# Side-chain substitutions in a nanobody directed at a VRR-NUC domain

The target is a VRR-NUC domain-containing protein from Actinomycetes.

Target sequence: MGEHRITEAELQQRIVQAAGLYGWRVAHFRPARTVQGWRTPMQGDVGVPDLILARDGRVLLAELKSDRGRPTPDQELWLEALGDHGRLWRPADWIKINSELLRRHR

Starting nanobody, numbered sequentially along the chain: QVQLVESGGGLVQPGGSLRLSCVDSRSISDVIVVNWYRQAPGKERELVAALLSERVAVYADSVKGRFTISRDNAKNTVYLQMRDLKPEDTAVYYCNLVWKTPVPGDPWGQGTQVTVSS

Predicted complex (target, then binder):
């Protein structure tokens, strides 16, 4: 067990910067302060993946987790519905993530 | 503006070792990811190693246990130590740095050639 792990937020930062470097448009949902605390402002089904990435007609929606984190049941339903467009990415997947972001064709 | 320079490549026999270096004209203290890629003739560039933090490294399966990525902020240098080199490791090797705050310029240097042949 590693005592120093990449957090979900740290992974997000690295992916956003790397994807930008490779020419992807990237959007991510940010929590906003509400009377109920920090919440993501959205309507519809909860659990949408953290990132939307698009380049040259390719679209990915990526759920980010630390190596120890697990998607919620709602997040799993989103990933299932997205099929081949959905991703669950963890720091340990960095080589695979980077290879996919660099590659121009699927 | 920013200029990455890779060095340390060469011709080596199978089983040999090389240490690649990558130097940037800017301080690397704000670098949040170090990537090492390689590209063999006629192949796409592939990521073989990455340093995601001071203590977290990831490697492609093809190089696990043989390659070690590291950095020395005091020398403004990143390294790829390669051991037990094989003919399939023959490629041009490139470093690539991801900064916390985006920097202008070409993110790629010219690379350094590694040739492993008997």
């Amino acid at each position: 067990m590693g005592e120093h792990r990449i957090t979900e937020a740290e992974l997000q930062q690295r992916i956003v910067q790397a994807a930008g470097l490779y020419g992807w448009r990237v959007a991510h949902f940010r929590p906003a302060r509400t009377v109920q605390g920090w919440r993501t402002p959205m309507q519809g089904d909860v659990g949408v993946p953290d990132l939307i990435l698009a380049r040259d007609g390719r679209v990915l929606l990526a759920e980010l987790k630390s190596d120890r984190g697990r998607p919620t049941p709602d997040q799993e339903l989103w990933l299932e519905a997205l099929g081949d467009h959905g991703r669950l990415w963890r720091p340990a997947d960095w080589i695979k993530i980077n290879s996919e972001l660099l590659r121009r064709h699927r | 503006q920013v200029q990455l320079v890779e060095s340390g490549g060469g011709l080596v026999q199978p089983g040999g070792s090389l240490r690649l270096s990558c130097v940037d004209s800017r301080s690397i203290s704000d670098v949040i990811v170090v990537n090492w890629y390689r590209q063999a003739p006629g192949k796409e560039r592939e990521l073989v190693a990455a340093l995601l933090s001071e203590r977290v490294a990831v490697y492609a399966d093809s190089v696990k246990g043989r390659f070690t990525i590291s950095r020395d902020n005091a020398k403004n240098t990143v390294y790829l130590q390669m051991r037990d080199l094989k003919p399939e490791d023959t490629a041009v090797y490139y470093c690539n740095l991801v900064w916390k705050t985006p920097v202008p310029g070409d993110p790629w240097g010219q690379g350094t050639q590694v040739t492993v042949s008997s």

All structures and binding outcomes described here are computational predictions, and none has been measured.

## 1. Positions 33 and 52

When the nanobody receives isoleucine in place of Val33 (CDR1) and methionine in place of Leu52 (CDR2), binding is predicted to weaken greatly. Ile33 keeps valine's contacts with target Arg14 and Trp94. Met52 still meets target Ile6 and Trp94 but loses Pro91. An unbranched chain may fill this hydrophobic site less well, although the paired changes leave the cause uncertain.

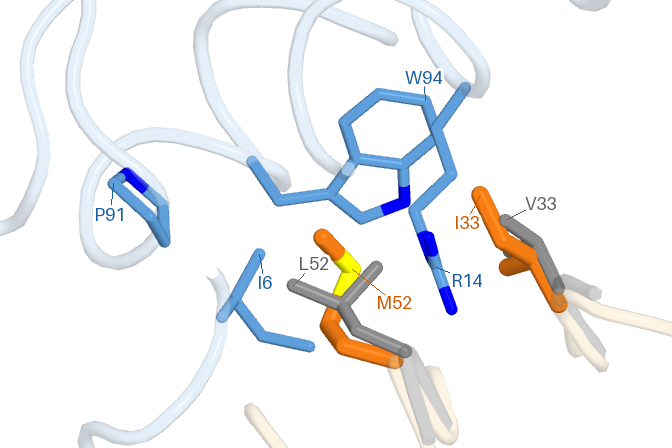
Methionine in place of Leu52 and isoleucine in place of Val33, with target Ile6, Arg14, Pro91 and Trp94; old side chains are gray, new ones orange and target residues blue. In every panel, a dashed line is a polar contact in that particular model; some don't hold up in repeat predictions, and the text doesn't count them.

## 2. Positions 58 and 98

Versus the best design so far, still the starting sequence, a variant with alanine in place of Val58 (CDR2) and isoleucine in place of Val98 (CDR3) should bind about equally well. Alanine retains target Ile95 but gives up Trp94, while Ile98 extends from target Gln17 to Ala18 and Trp94. The loss and gain may cancel, and neither substitution is kept.

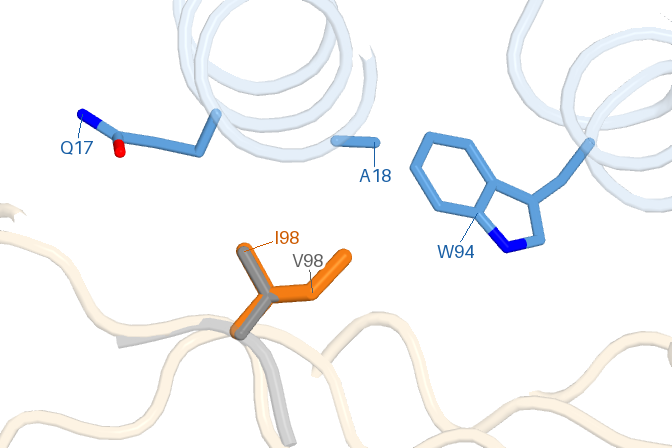
Isoleucine in place of Val98, with target Gln17, Ala18 and Trp94.

## 3. Positions 32 and 52

When valine is introduced in place of Ile32 (CDR1) and isoleucine in place of Leu52, predicted binding is weakened. Ile32 lies against target Gln13 and Arg14, with a backbone hydrogen bond to the latter, whereas the shorter valine only grazes Arg14. Ile52 preserves leucine's contacts, so position 32 is the likelier source of the loss.

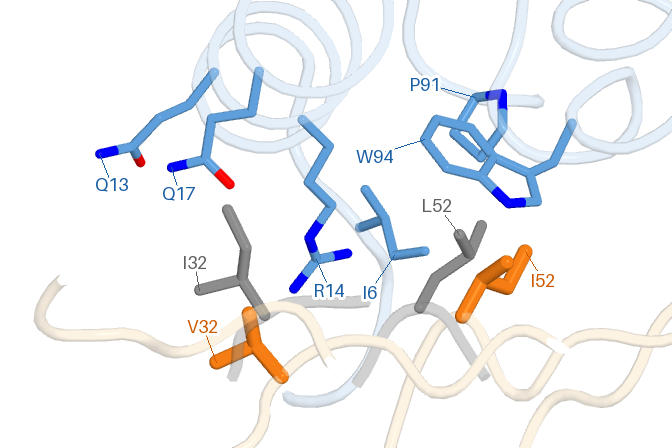
Isoleucine in place of Leu52 and valine in place of Ile32, with target Ile6, Gln13, Arg14, Pro91 and Trp94.

## 4. Positions 52 and 53

With tyrosine in place of Leu52 and threonine in place of Ser53, both in CDR2, the association should weaken sharply. No reliable arrangement of the complex emerges. Leucine sits among target Ile6, Pro91 and Trp94, where an aromatic ring may be too large, but a contribution from threonine cannot be excluded.

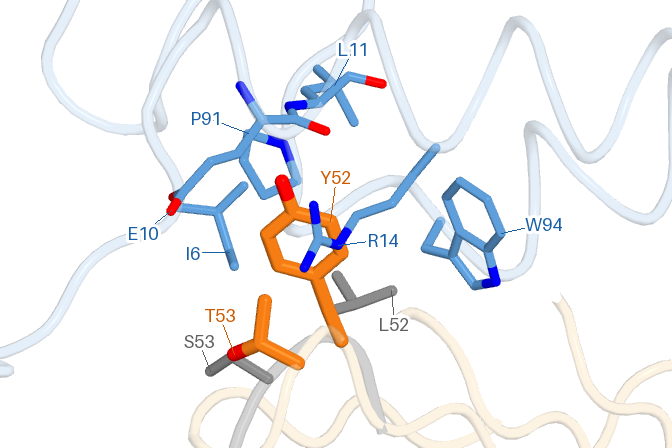
Tyrosine in place of Leu52 and threonine in place of Ser53, overlaid on the earlier pose near target Ile6, Arg14, Pro91 and Trp94.

## 5. Positions 35 and 50

Relative to the best design so far, a nanobody with isoleucine in place of Asn35 (CDR1) and tyrosine in place of Ala50 (CDR2) is expected to bind far worse. Its placement on the target is uncertain. Both original residues meet target Trp94, asparagine through a hydrogen bond that an isoleucine side chain cannot form. Tyrosine may also overfill the space that alanine occupies.

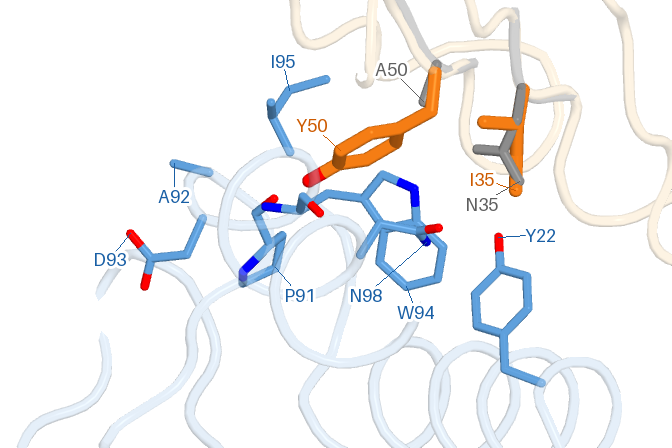
Tyrosine in place of Ala50 and isoleucine in place of Asn35, superimposed on the earlier pose near target Trp94, Ile95 and Asn98.

## 6. Positions 97 and 98

When CDR3 receives phenylalanine in place of Leu97 and isoleucine in place of Val98, predicted binding is improved. Ile98 adds target Arg14, Ala18 and Trp94 to valine's contact with Gln17. Nanobody Trp99 gains a backbone hydrogen bond to Gln17, although Tyr37 loses its bond to target Asn98.

The extra carbon of isoleucine plausibly fills space between the target's helices. Neither residue at 97 touches the target consistently, but phenylalanine could help by shaping the loop. Both substitutions are carried forward.

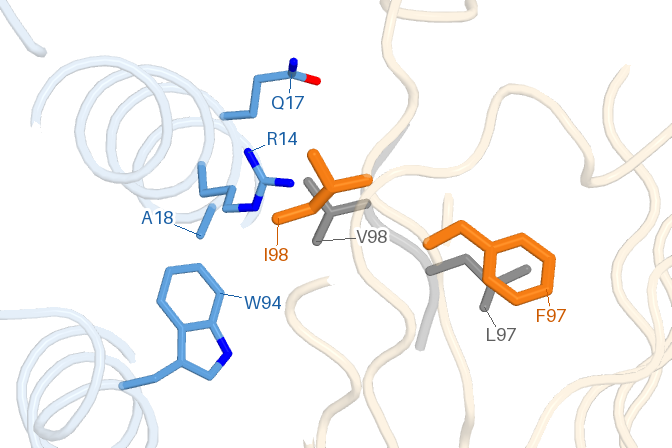
Isoleucine in place of Val98 and phenylalanine in place of Leu97, with target Arg14, Gln17, Ala18 and Trp94.

## 7. Positions 102 and 107

With aspartate in place of Pro102 and leucine in place of Pro107, both in CDR3, predicted binding should persist essentially unchanged. Position 102 only brushes target Gln17 in either form. Leu107 reaches target Tyr22 as well as Leu21, but nanobody Tyr37 ceases to pack against Tyr22. Contacts appear to be redistributed without benefit, and the pair is not kept.

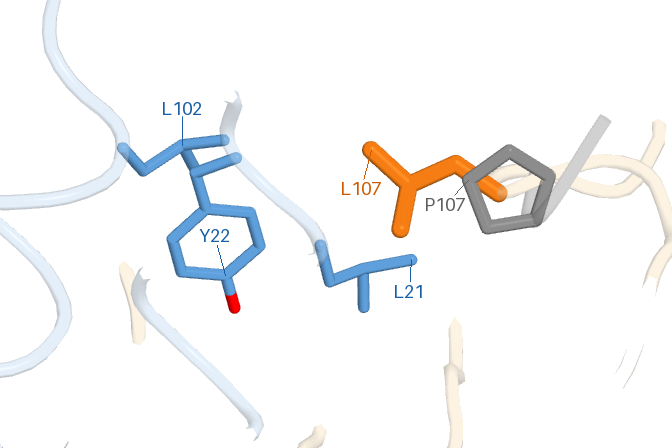
Leucine in place of Pro107, with target Leu21, Tyr22 and Leu102 and the old binder overlaid on the new pose.

## 8. Positions 35 and 59

Against the best design so far, a variant with glutamate in place of Asn35 and glutamate in place of Tyr59 (CDR2) is predicted to bind about as well. Glu35 maintains the hydrogen bond to target Trp94, probably by accepting it from the indole as asparagine can. Position 59 remains marginal to target Ile95, which may explain its tolerance. Neither change is retained.

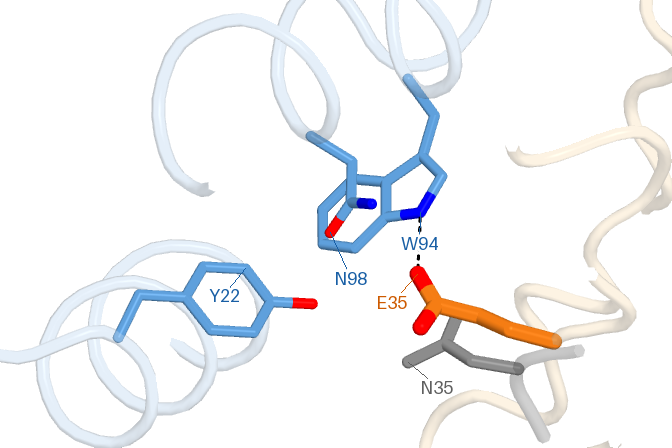
Glutamate in place of Asn35, with target Tyr22, Trp94 and Asn98.

## 9. Positions 35 and 55

When aspartate is introduced in place of Asn35 and histidine in place of Arg55 (CDR2), modelled binding is weakened. Asp35 hydrogen-bonds to target Asn98 as well as Trp94, and His55 rests against target His4 as arginine does. These contacts do not explain the decline. Charge at 35 is an insufficient explanation too, since glutamate is tolerated there.

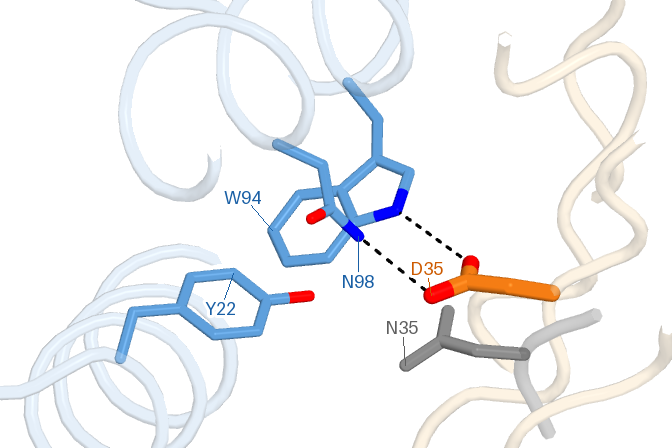
Aspartate in place of Asn35, with target Tyr22, Trp94 and Asn98.

## 10. Positions 35 and 100

Once arginine stands in place of Asn35 and glycine in place of Lys100 (CDR3), predicted binding should fall steeply. The complex cannot be modelled with confidence. Arginine is long and a poor hydrogen-bond acceptor, so it may be unsuited to target Trp94. Lys100 only skims target Gln13 and Gln17, but glycine could loosen the loop.

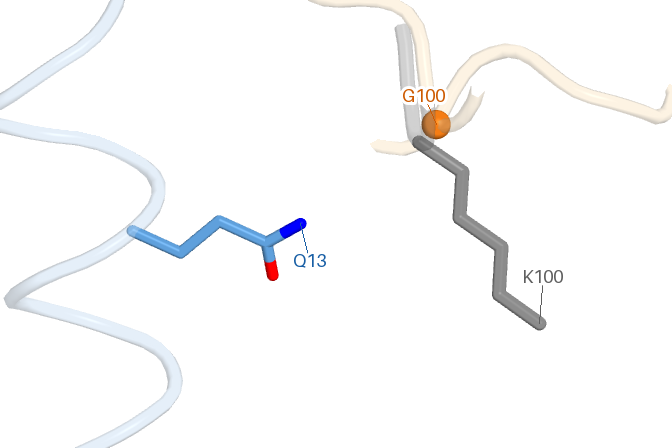
Glycine in place of Lys100, laid over the earlier pose beside target Gln13.

## 11. Positions 32 and 33

Compared with the best design so far, a CDR1 bearing leucine in place of both Ile32 and Val33 is expected to bind worse. Leu32 adds target Gln17 and a backbone hydrogen bond to Arg14, while Leu33 keeps Arg14 and Trp94. However, nanobody Ile98 loses its contact with Trp94. The leucines may displace CDR3 slightly, offsetting their local gains.

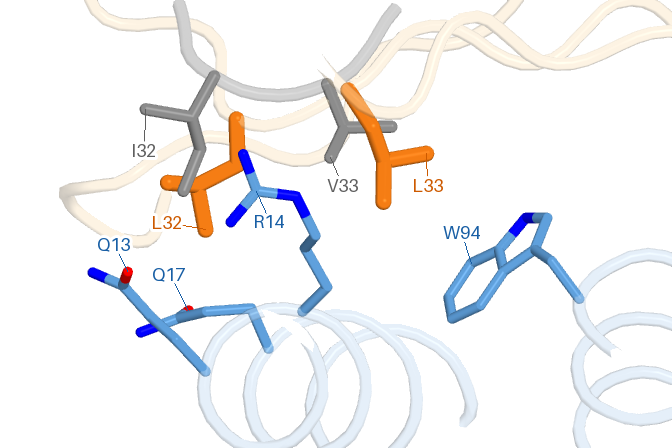
Leucine in place of Ile32 and of Val33, with target Gln13, Arg14, Gln17 and Trp94.

## 12. Positions 52 and 58

When CDR2 takes isoleucine in place of Leu52 and leucine in place of Val58, computed binding is improved. Ile52 preserves the contacts with target Ile6, Pro91 and Trp94 and the backbone hydrogen bond to Arg14. Leu58 adds target Ala92 to Trp94 and Ile95, and nanobody Lys100 gains a backbone hydrogen bond to target Gln13.

Leucine's longer reach probably covers this hydrophobic helix surface more fully, although its effect is not isolated. Both substitutions join the best design so far.

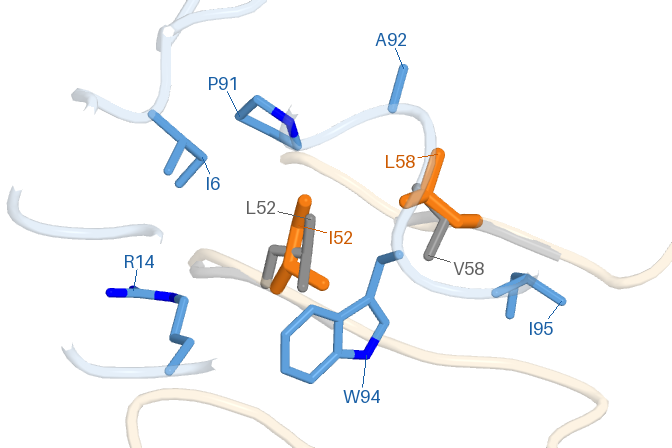
Isoleucine in place of Leu52 and leucine in place of Val58, with target Ile6, Arg14, Pro91, Ala92, Trp94 and Ile95.

## 13. Positions 58 and 59

With isoleucine in place of Leu58 and threonine in place of Tyr59, the predicted interaction should weaken. Ile58 holds only target Ile95, losing Ala92 and Trp94, while position 59 stays peripheral. Because leucine and isoleucine are isomers, the lost contacts suggest that shape matters here, with branching next to the backbone limiting coverage.

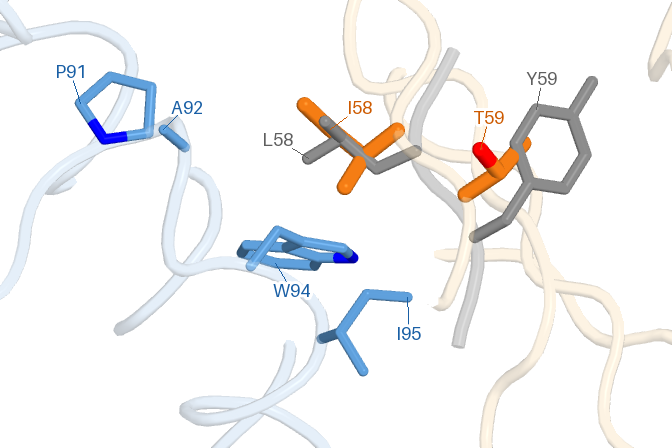
Isoleucine in place of Leu58 and threonine in place of Tyr59, with target Pro91, Ala92, Trp94 and Ile95.

## 14. Positions 50 and 52

Versus the best design so far, a variant with leucine in place of both Ala50 and Ile52 is predicted to bind far worse. No dependable bound structure results. Earlier designs accommodate Leu52, so suspicion falls on position 50. Alanine makes only slight contact with target Trp94 and Ile95, yet the leucine and tyrosine variants both suggest little room for more.

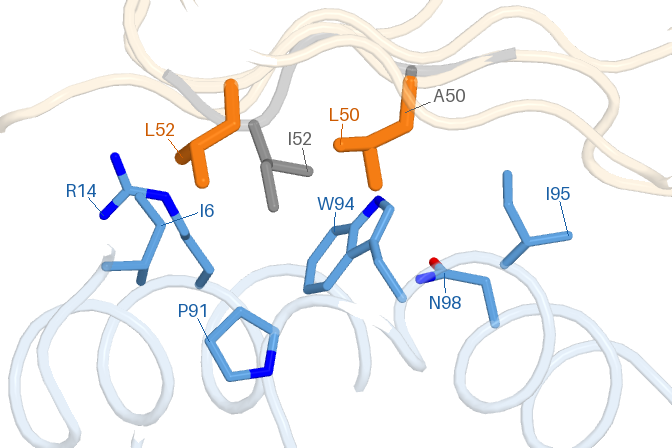
Leucine in place of Ile52 and of Ala50, overlaid on the earlier pose near target Ile6, Pro91, Trp94 and Ile95.

## 15. Positions 58 and 102

When proline is introduced in place of Leu58 and glycine in place of Pro102, predicted binding is severely weakened. The nanobody has no well-defined position on the target. Proline probably cannot span target Ala92, Trp94 and Ile95, and it may distort the strand. Position 102 has already tolerated aspartate, though glycine could add flexibility.

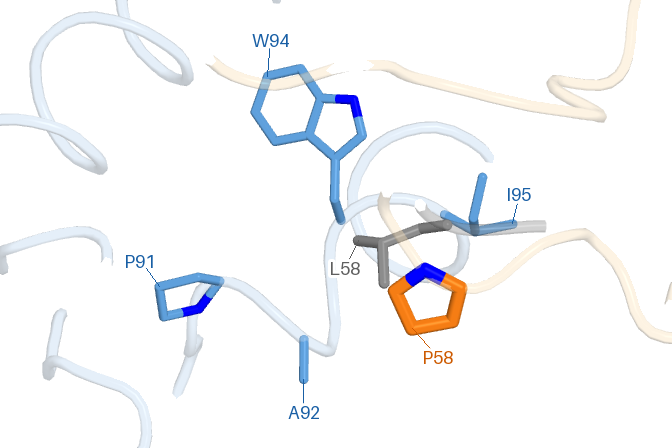
Proline in place of Leu58, superimposed on the earlier pose near target Pro91, Ala92, Trp94 and Ile95.

## 16. Positions 52 and 53

When leucine in place of Ile52 is combined with glycine in place of Ser53, modelled binding should weaken. Position 52 retains target Pro91 and Trp94 but loses Ile6 and its backbone hydrogen bond to Arg14. Leucine makes both of those contacts when serine is its neighbour, so glycine may be altering the loop's conformation.

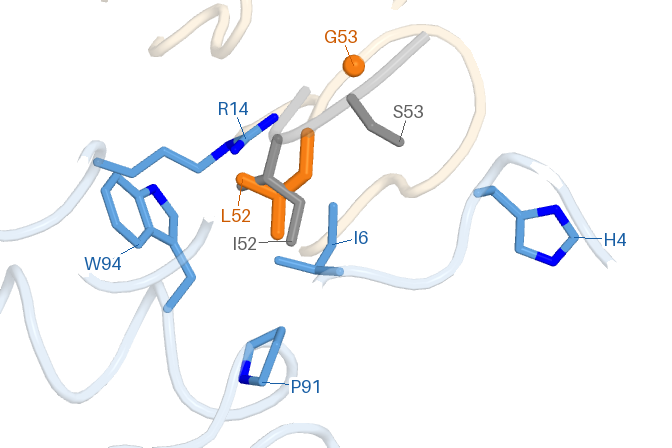
Leucine in place of Ile52 and glycine in place of Ser53, with target Ile6, Arg14, Pro91 and Trp94.

## 17. Positions 56 and 58

Relative to the best design so far, a CDR2 with phenylalanine in place of Val56 and valine in place of Leu58 is expected to bind worse. Phe56 reaches target Ile6 and Pro91, where valine has no stable contact, and framework Glu44 gains a salt bridge to target Arg103. These additions apparently fail to compensate as position 58 loses target Ala92 and nanobody Ile98 loses target Arg14.

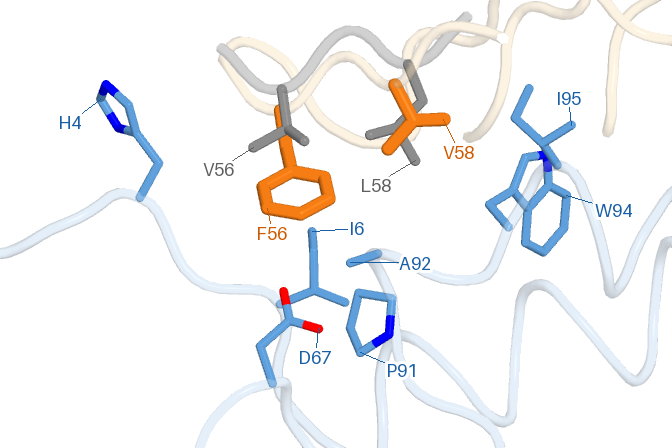
Valine in place of Leu58 and phenylalanine in place of Val56, with target Ile6, Pro91, Ala92, Trp94 and Ile95.

## 18. Positions 53 and 59

When leucine is introduced in place of Ser53 and phenylalanine in place of Tyr59, predicted binding is greatly weakened. The modelled complex is unreliable. The original residues make only glancing contacts, with target Ile6 and Ile95 respectively, and these do not explain the result. Since position 59 tolerates glutamate, disturbance of the loop at 53 is the more plausible cause.

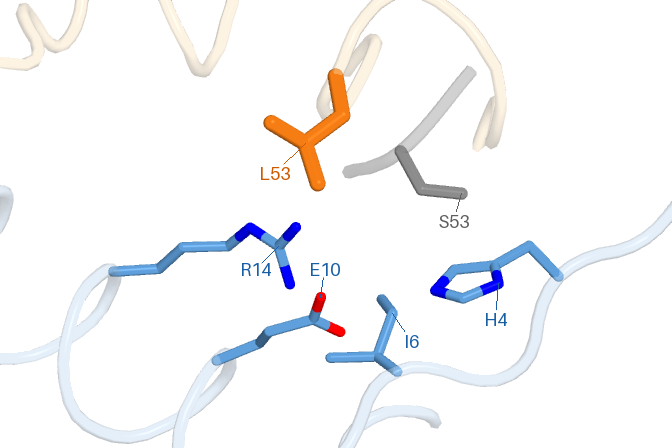
Leucine in place of Ser53, with target His4, Ile6, Glu10 and Arg14.

## The resulting design and the target's preferences

The best design overall comes from trial 12 and carries isoleucine in place of Leu52, leucine in place of Val58, phenylalanine in place of Leu97 and isoleucine in place of Val98. It is predicted to bind far better than the starting nanobody, and its interface is modelled with confidence.

Final sequence: QVQLVESGGGLVQPGGSLRLSCVDSRSISDVIVVNWYRQAPGKERELVAALISERVALYADSVKGRFTISRDNAKNTVYLQMRDLKPEDTAVYYCNFIWKTPVPGDPWGQGTQVTVSS

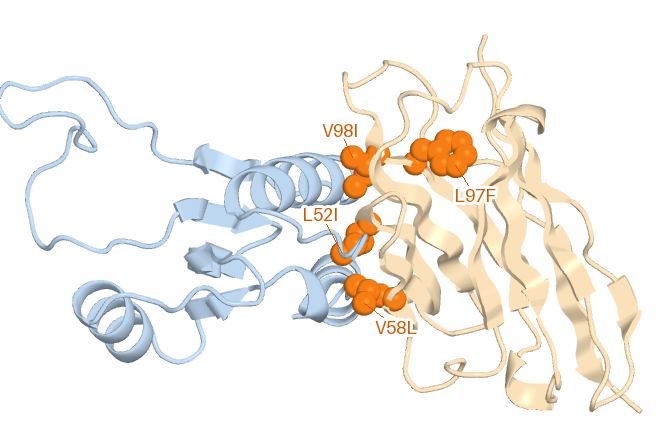
The whole final complex, with the target in pale blue, the binder in pale orange and side chains that differ from the start as orange spheres.

The predictions favor medium-sized aliphatic side chains around target Trp94. Nanobody Ile52 covers the Ile6 and Pro91 side, Leu58 spans Ala92 to Ile95, and Ile98, accompanied by Phe97, links Trp94 to Arg14, Gln17 and Ala18. In CDR1, they favor keeping Ile32 and Val33 against target Arg14, with a hydrogen-bond acceptor such as asparagine or glutamate at 35.

Further support comes from nanobody Tyr37 against target Tyr22 and Leu102, Glu44 against Arg103 and Arg104, Leu47 against Ile95 and Asn98, and Pro107 and Trp108 against Leu21. Backbone hydrogen bonds from nanobody Trp99 and Lys100 reach target Gln17 and Gln13.

The predictions disfavor variants that enlarge Ala50, replace Ser53, put methionine or tyrosine at 52, put isoleucine or arginine at 35, or exchange Leu58 for isoleucine, valine or proline. Because every substitution is tested with a partner, these preferences remain inferences. Together they favor a close hydrophobic fit around Trp94 over added bulk or extra contacts at the margins.